# Side-chain swaps in a nanobody designed against Flavobacterium immunity protein 27

The starting design is a nanobody (VHH) that sits with all three CDR loops against its target, immunity protein 27 of a Flavobacterium polymorphic toxin system (possibly a single domain of it). All structures and effects on binding described here are computed, and none is measured.

Target sequence: MKFNIELKSDENLLIGSWKMDGGKVVVDEVCERIEKLKDNYLKKVTVDKSGWEILYQDPKDKRYWLLFYSNSEYHGGSAPTLKMITQTEVTEKFGLLK

Starting design: QVQLVESGGGLVQAGGSLTLSCVASGRTFSIVSMGWFRQAPGKEREFVAAIMWSGDSTNYADSVKGRFTISRDDAKNTVYLQMNSLKPEETAVYYCAASRYPFSEGSIELANYWGQGTQVTVSS

Structure prediction before any mutation:
Amino acid sequence: MKFNIELKSDENLLIGSWKMDGGKVVVDEVCERIEKLKDNYLKKVTVDKSGWEILYQDPKDKRYWLLFYSNSEYHGGSAPTLKMITQTEVTEKFGLLK
Amino acid sequence: QVQLVESGGGLVQAGGSLTLSCVASGRTFSIVSMGWFRQAPGKEREFVAAIMWSGDSTNYADSVKGRFTISRDDAKNTVYLQMNSLKPEETAVYYCAASRYPFSEGSIELANYWGQGTQVTVSS
């Protein structure tokens, strides 16, 4: 249980998914894991102007992770994606960090 | 666990204005977006407006665009709905909602937390 709330060194992309079932949203296990990671493990660094892209950092290995909601571009309602990004990508999206 | 408390409802004449407030408490760091829904007597609860918890992206139902404004005060964990040029058909119970996912039009099922509602009555 606790093991599932940390990121492995070889992980670089978690794609959550959900669907409507009987008028209710049913999320998959990846969505739940992303929620636990962002709430209990990852450290929030900053957010873009819109609020749709959020930068986190892994406190153990210092890798950067971008949380974004990819389905929002195509559908109402959106599922989260958590993607490891490089320092160069961090600078390009958010500028220099303090 | 997030708790939401609405305030600011009341009676207003058509054409008037009213500001609703919603204060969030508890595990508010888990919230991605907040918004307002409303339910008129005998009707289903419908989307009104949403705002991203971090950032300035907003989304409105077509029926309220240009008249309603959603905003946020991060220091107070509060979301506001400024309602201008109110119409009698906007009489409803207005509910604050919060989600771990972004709200969009038609996404009532994404709401994880709801307030108790505040009555808005617009007299003709």
């Amino acid at each position: 249980m606790k093991f599932n709330i940390e990121l492995k060194s070889d992980e670089n992309l978690l794609i959550g998914s959900w669907k409507m079932d009987g008028g209710k949203v049913v999320v998959d296990e990846v969505c739940e894991r992303i929620e636990k990671l962002k709430d209990n493990y990852l450290k929030k660094v900053t957010v873009d102007k819109s609020g749709w892209e959020i930068l986190y950092q892994d406190p153990k290995d210092k890798r950067y992770w971008l949380l974004f909601y990819s389905n929002s571009e195509y559908h109402g309602g959106s599922a989260p994606t958590l993607k490891m990004i490089t320092q160069t990508e961090v600078t390009e999206k958010f500028g220099l960090l303090k | 666990q997030v708790q939401l408390v609405e305030s600011g409802g009341g009676l207003v004449q058509a054409g008037g204005s009213l500001t609703l407030s919603c204060v969030a408490s508890g595990r508010t760091f888990s919230i991605v977006s907040m918004g307002w829904f409303r339910q008129a007597p005998g009707k289903e609860r419908e989307f009104v407006a949403a705002i991203m918890w971090s950032g300035d992206s907003t989304n409105y139902a077509d029926s309220v665009k240009g008249r309603f404004t959603i905003s946020r005060d991060d220091a107070k964990n509060t979301v506001y709905l400024q309602m201008n040029s109110l119409k009698p058909e906007e009489t409803a119970v207005y509910y604050c909602a919060a989600s771990r996912y972004p709200f969009s039009e038609g996404s009532i099922e994404l709401a994880n937390y709801w307030g108790q509602g505040t009555q808005v009555t617009v007299s003709s």

Residues are numbered sequentially along each chain, not by an antibody scheme. In CDR1, binder F29 rests against the target's helical D39, and binder V32 against target Y69. CDR2 follows the target loop from K49 to W52: binder D56 and S57 form backbone hydrogen bonds with it, M52 lies against it, and S54 hydrogen-bonds to nearby target K44. In CDR3, binder R100 and Y101 meet the target's helical E35, while Y101, P102 and L110 cover a largely hydrophobic surface that includes target W18, V25, V27, W52, Y69 and P80.

## 1. F29Y+D56Q

With F29Y+D56Q, predicted binding comes out far weaker than for the starting design. No reliable pose emerges. One swap adds a hydroxyl to the ring lying against target D39, and the other removes a negative charge beside target K49. Either could be responsible, and both are dropped.

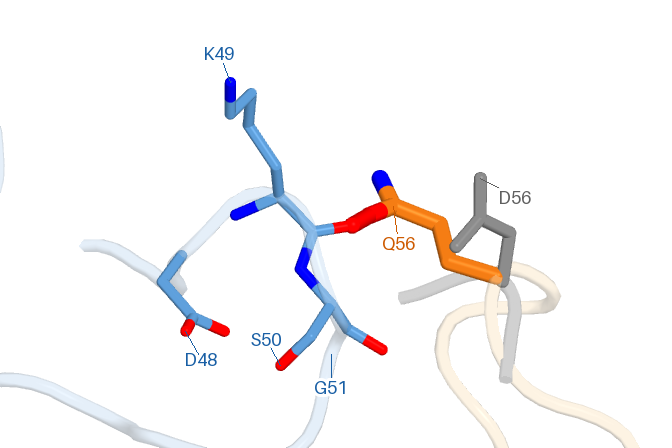
D56Q beside target D48, K49, S50 and G51, with the old side chain gray, the new one orange and target residues blue. Here and below, any dashes link polar atoms that lie close in one sampled model; a bond that most other predictions lack is treated as absent in the text.

## 2. F29L+M52R

Due to F29L+M52R, the modelled interaction is severely undermined, leaving the binder without a well-defined position. Leucine offers target D39 less surface than phenylalanine, while arginine brings a charge to where methionine lay against target G51 and W52. Their effects cannot be separated, and the starting design stands.

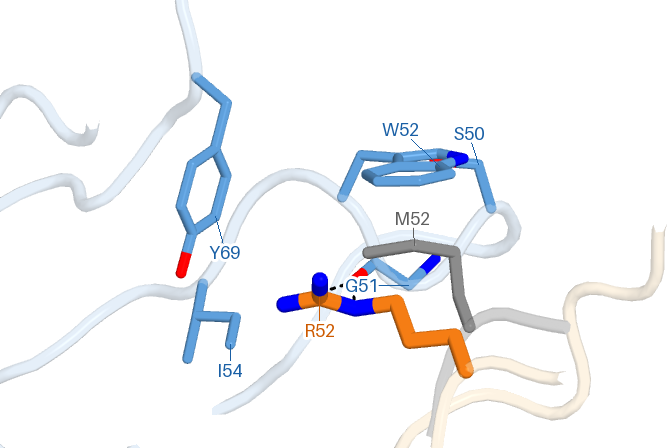
M52R with target S50, G51, W52, I54 and Y69.

## 3. S54L

For the S54L variant, the predicted result is a gain in binding over the starting design. This CDR2 position gives up its hydrogen bond to target K44 but stays against V47, whose nonpolar side chain probably suits leucine better than serine. Elsewhere, binder D56 gains a salt bridge to target K49 and binder Y101 adds packing against target W18 and E35, although binder L110 leaves target V25. S54L is carried forward.

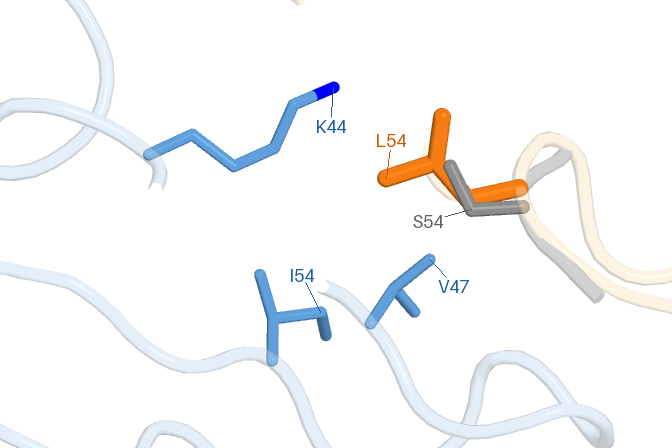
S54L with target K44, V47 and I54.

## 4. R100V

R100V, within CDR3, is predicted to strongly disfavor binding. In the best design so far, the arginine lies along target E35 and forms a salt bridge with it. Valine has neither that reach nor that charge, which may be why no dependable complex is found. R100 stays.

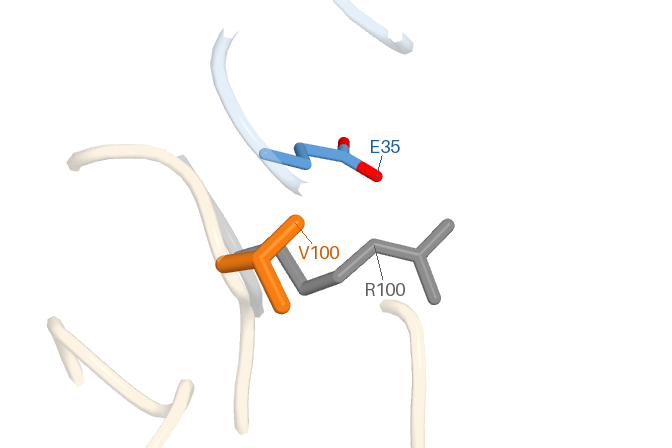
R100V near target E35, with the variant laid onto the earlier design's pose.

## 5. M52I

Where M52I is made, predicted affinity falls sharply and the pose becomes uncertain. Isoleucine is also hydrophobic, so that property alone seems insufficient. The flexible, unbranched methionine may fit against target G51 and W52 in a way that a β-branched side chain cannot, and it is retained.

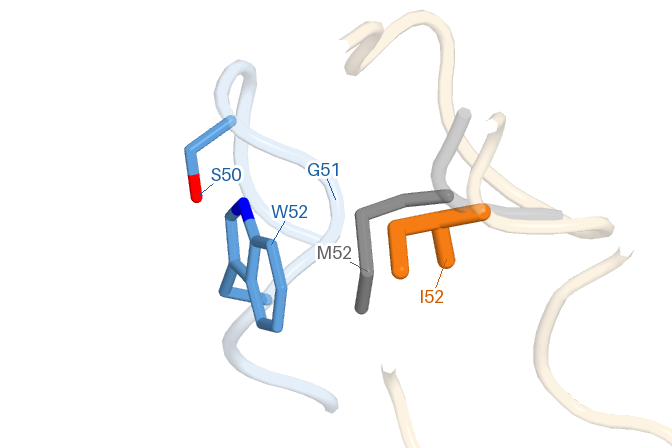
M52I with target S50, G51 and W52.

## 6. D56G

With D56G, computed binding comes out far weaker than for the best design so far, with no trustworthy pose. Binder D56 pairs its backbone with target K49 and S50 and forms a salt bridge with K49. Glycine removes the charge and may also loosen the backbone that makes this pairing. The swap is dropped.

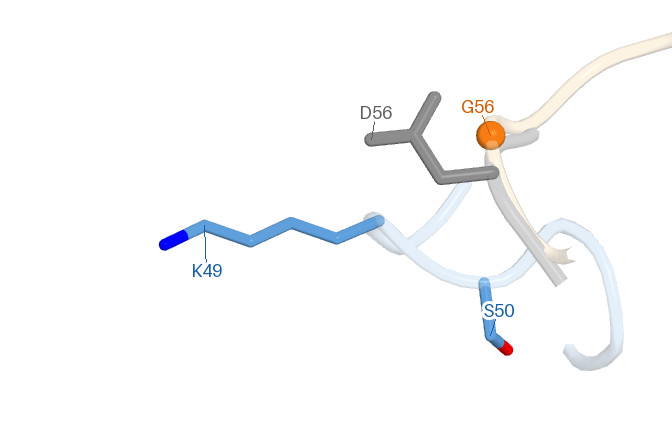
D56G with target K49 and S50.

## 7. S30N+S57G

Due to S30N+S57G, the predicted interaction is undermined. Binder position 30 only grazes target K38 and D39, before and after. G57 keeps the backbone bond to target S50 but loses the serine's packing there and its hydrogen bond to target W52. Binder Y101 also loses its hydrogen bond to target E35, while binder D56 gains packing against K49. The contacts point toward S57G without isolating it, and neither swap is kept.

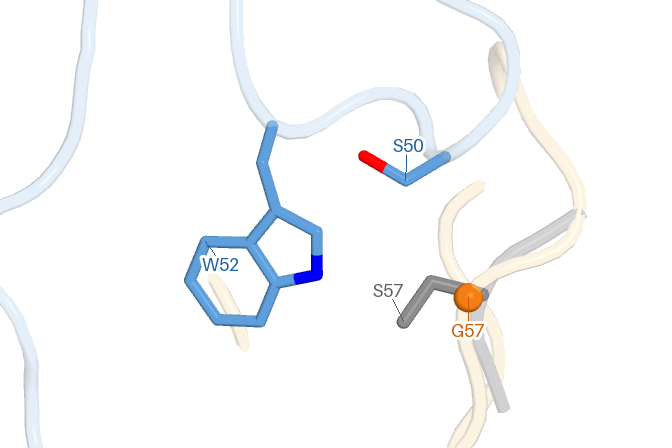
S57G with target S50 and W52.

## 8. V32R

For the V32R variant, the modelled result is a large loss of binding relative to the best design so far. Valine simply rests against target Y69. Arginine adds a hydrogen bond to Y69 and reaches target I54, but it places a positive charge near target K38. Binder L110 regains target V25, yet the hydrogen bonds from binder D56 to target S50 and from binder Y101 to target E35 disappear. Charge repulsion and bulk plausibly outweigh the new contacts, so V32 stays.

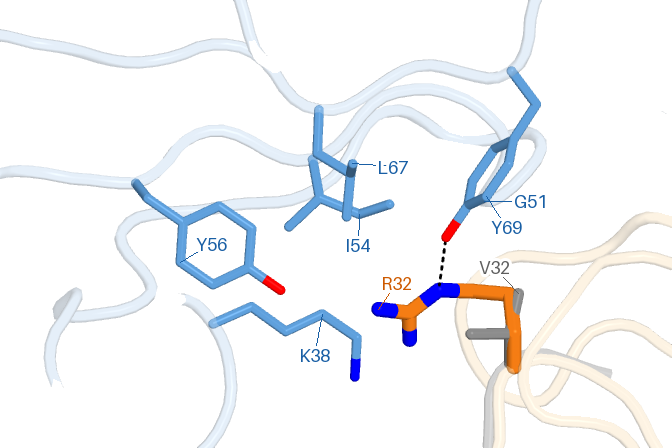
V32R among target K38, I54, Y56, L67 and Y69.

## 9. L54I

L54I, within CDR2, is expected to strongly disfavor binding, and the complex cannot be placed with confidence. The two side chains are isomers, so the site at target V47 seems sensitive to shape. Branching next to the backbone may crowd a position that accommodates both serine and leucine. L54 stays.

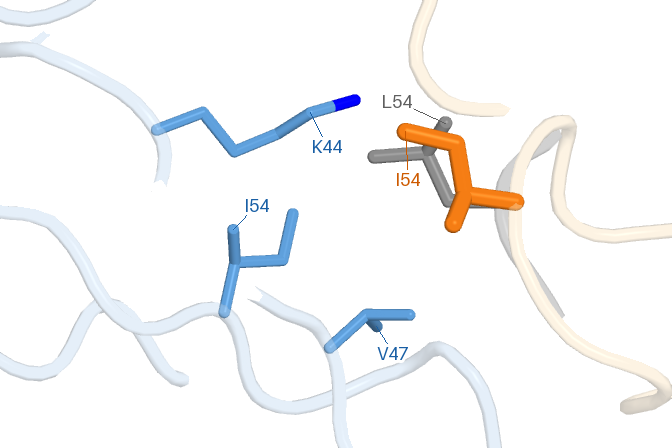
L54I with target K44, V47 and I54.

## 10. S30T+E105P

Where S30T+E105P is made, predicted affinity climbs. Binder S30 only skims target K38 and D39, whereas threonine, with its extra methyl group, settles against D39. Position 105 makes no lasting target contact as either residue, though proline could stiffen CDR3. The credit cannot be divided, and both swaps are carried forward.

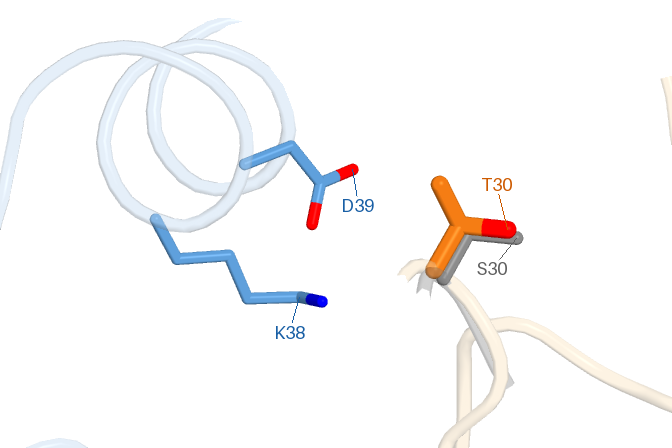
S30T with target K38 and D39.

## 11. V32A+R100H

With V32A+R100H, predicted binding comes out far weaker than for the best design so far, and no convincing pose remains. Alanine offers less surface to target Y69. Histidine is shorter than arginine and mostly uncharged, making it a poorer partner for target E35. The loss echoes R100V, but V32A may contribute too. Both are dropped.

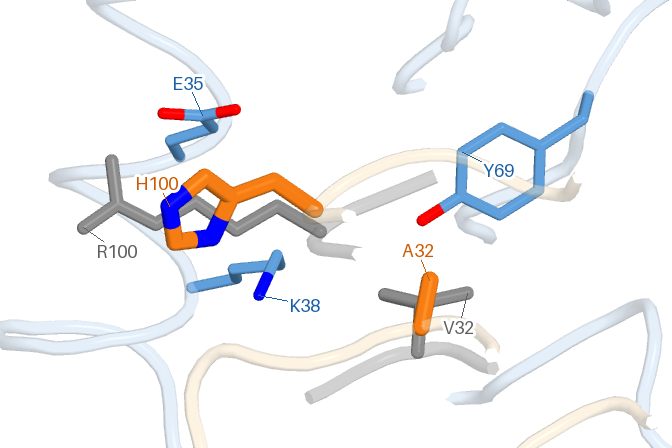
V32A and R100H with target E35, K38 and Y69.

## 12. G106D+E109D

Due to G106D+E109D, the predicted strength of the interaction is essentially undisturbed. Position 106 brushes target H75 as glycine, and H75 and G76 as aspartate. Binder E109 only grazes target V25, while the shorter D109 lies against K24 and V25 and hydrogen-bonds to the V25 backbone. Binder D56 also gains packing against target K49. These added contacts bring no evident benefit, and the pair is not adopted.

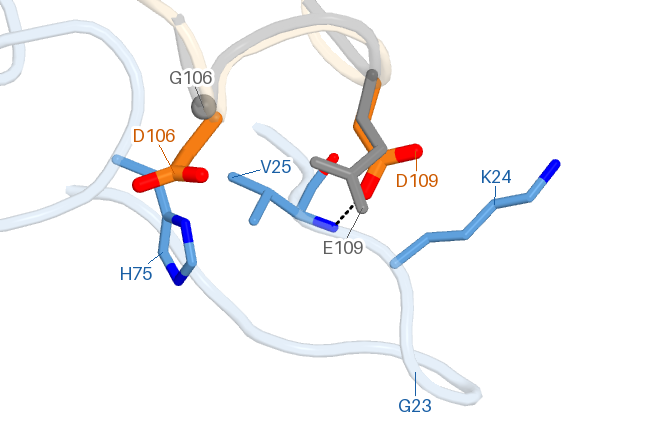
G106D and E109D with target G23, K24, V25 and H75.

## 13. D56K

For the D56K variant, the computed result is a large loss of binding, with no settled pose. The swap replaces the salt-bridge partner of target K49 with a like charge. Together with the glycine and glutamine variants, this suggests that the acidic side chain matters in addition to the backbone pairing. D56 stays.

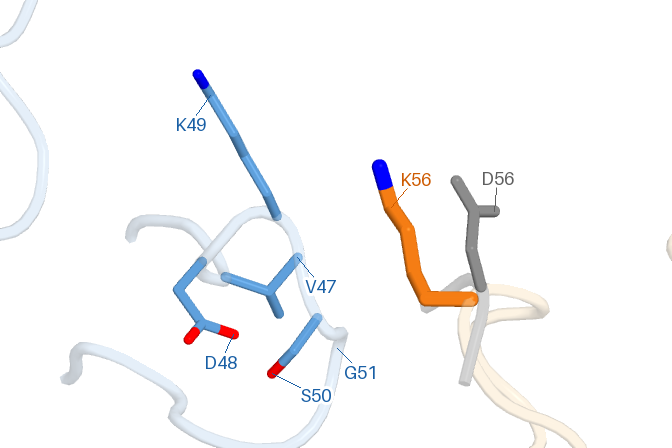
D56K with target V47, D48, K49, S50 and G51.

## 14. M34V+G106D

M34V+G106D, spanning CDR1 and CDR3, is predicted to favor binding. D106 now rests against target H75, which glycine only brushes, and binder S104 gains packing against target G76. Position 34 has no persistent target contact before or after, so any effect there is presumably indirect. G106D gave no gain alongside E109D and is not tested alone, so the improvement belongs to the pair. Both swaps are carried forward.

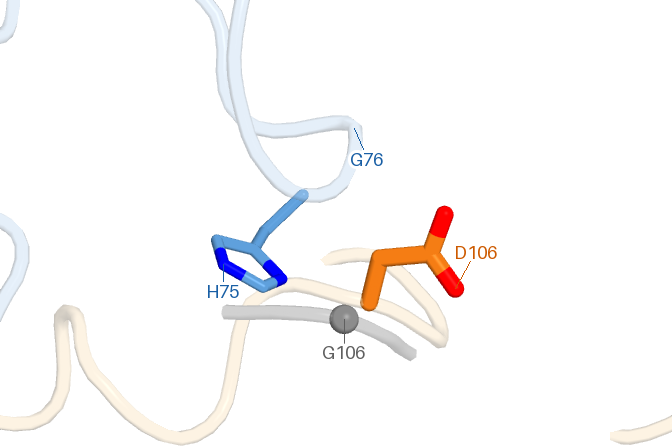
G106D with target H75 and G76.

## 15. E109D

Where E109D is made alone, predicted affinity is preserved. The aspartate again lies against target K24 and V25 and bonds to the V25 backbone, in place of glutamate's glancing contact. Meanwhile, binder R100 loses its salt bridge to target E35 and binder S104 its packing against target G76. Gains and losses may cancel, and E109 stays.

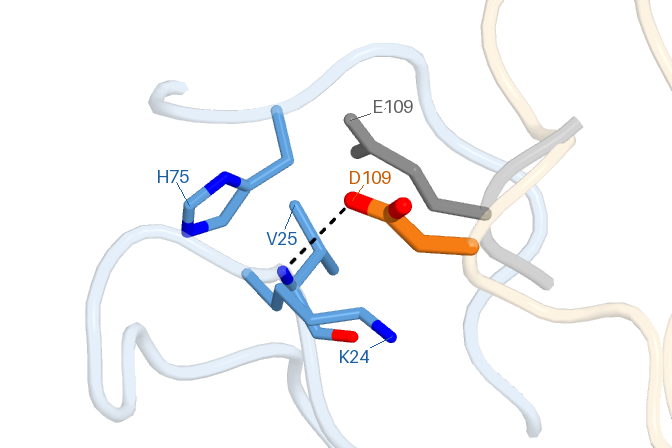
E109D with target K24, V25 and H75.

## 16. M52R+D106G

With M52R+D106G, modelled binding comes out far weaker than for the best design so far, and the pose is unresolved. Reverting to glycine removes the side chain against target H75, but earlier designs dock with G106. The likelier cause is therefore the bulky, charged arginine at target G51 and W52. Neither swap is kept.

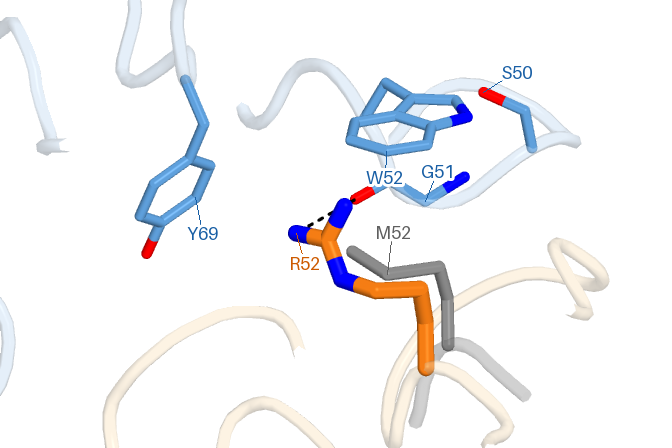
M52R with target S50, G51, W52 and Y69.

## 17. Y101R

Due to Y101R, the predicted interaction is severely undermined, and no credible pose is found. The tyrosine lies against target W18, V27, E35 and P80 and hydrogen-bonds to E35. Arginine could in principle pair with E35, but it probably cannot replace an aromatic ring in this mostly nonpolar site. Y101 stays.

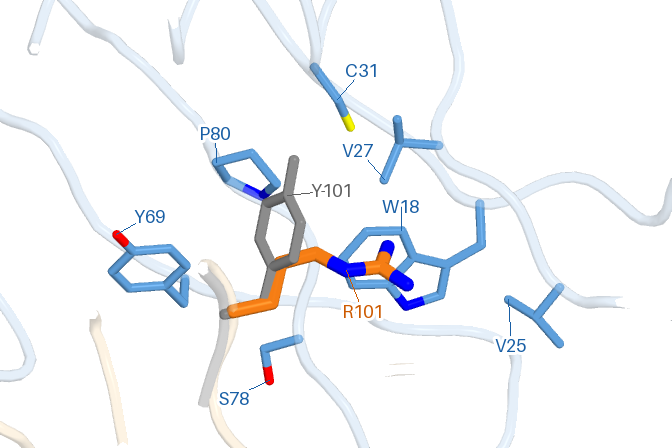
Y101R among target W18, V25, V27, C31, Y69 and P80, with the variant laid onto the earlier design's pose.

## 18. L54Y+Y101I

For the L54Y+Y101I variant, the predicted result is a large loss of binding, again without a reliable pose. Tyrosine may be too large beside target V47. Isoleucine at 101 remains hydrophobic but lacks the ring and the hydroxyl that bonds to target E35. Either swap could account for the loss, and both are dropped.

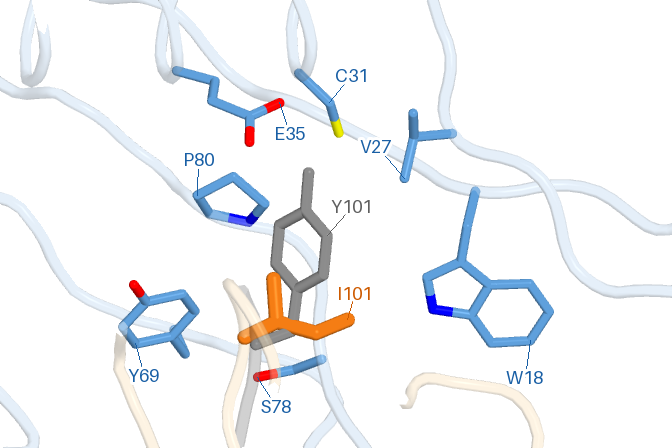
Y101I among target W18, V27, C31, E35, Y69 and P80.

## 19. V32Q+E109D

V32Q+E109D, within the binding loops, has a roughly neutral influence on predicted binding. Glutamine keeps valine's packing against target Y69 and adds a hydrogen bond to it, without placing a charge near target K38. D109 repeats its contacts with target K24 and V25. Binder T30 gains a backbone hydrogen bond with K38, while binder S104 loses its packing against target G76. Since E109D alone is neutral, glutamine appears tolerated at 32, but the pair is not adopted.

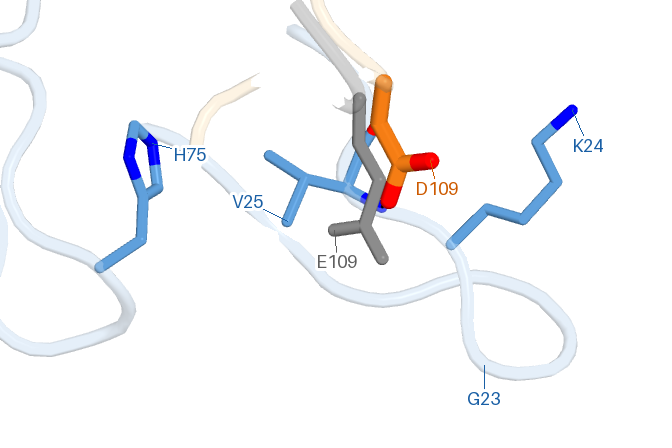
E109D with target G23, K24, V25 and H75.

## The final design and what the target favors

The best design overall is variant 14, which carries S30T+M34V+S54L+E105P+G106D. It is predicted to bind far better than the starting design, with a confidently modelled interface.

Final design: QVQLVESGGGLVQAGGSLTLSCVASGRTFTIVSVGWFRQAPGKEREFVAAIMWLGDSTNYADSVKGRFTISRDDAKNTVYLQMNSLKPEETAVYYCAASRYPFSPDSIELANYWGQGTQVTVSS

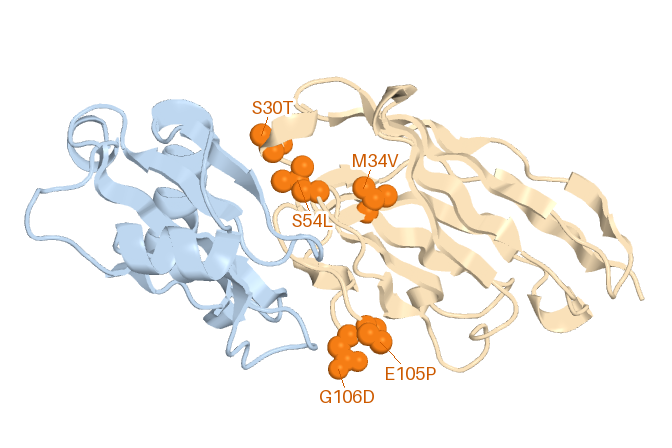
The whole final complex, with the target pale blue, the binder pale orange and side chains that differ from the start as orange spheres.

The predictions favor a binder anchored through CDR2 and CDR3. In CDR2, they favor flexible, nonpolar M52 against target G51 and W52, leucine at 54 against target V47, and acidic D56 opposite target K49. S57 continues the backbone pairing and hydrogen-bonds to target W52. In CDR3, they favor long, basic R100 at target E35 and aromatic Y101 against target W18, V27 and P80, with its hydroxyl available to E35. Binder P102 and L110 extend the nonpolar contact, though neither is varied.

The edges appear more permissive. Binder position 32 accepts valine or glutamine against target Y69, and position 109 accepts either acidic residue. T30, V34, P105 and D106 are favored only as the pairs in which they are introduced.

The predictions argue against isoleucine at binder 52 or 54, positive charge at 32 or 56 and probably at 52, and loss of the D56, R100 or Y101 side chain. Added contacts alone are a poor guide, since the variants that gain some while giving up established ones often show no predicted improvement.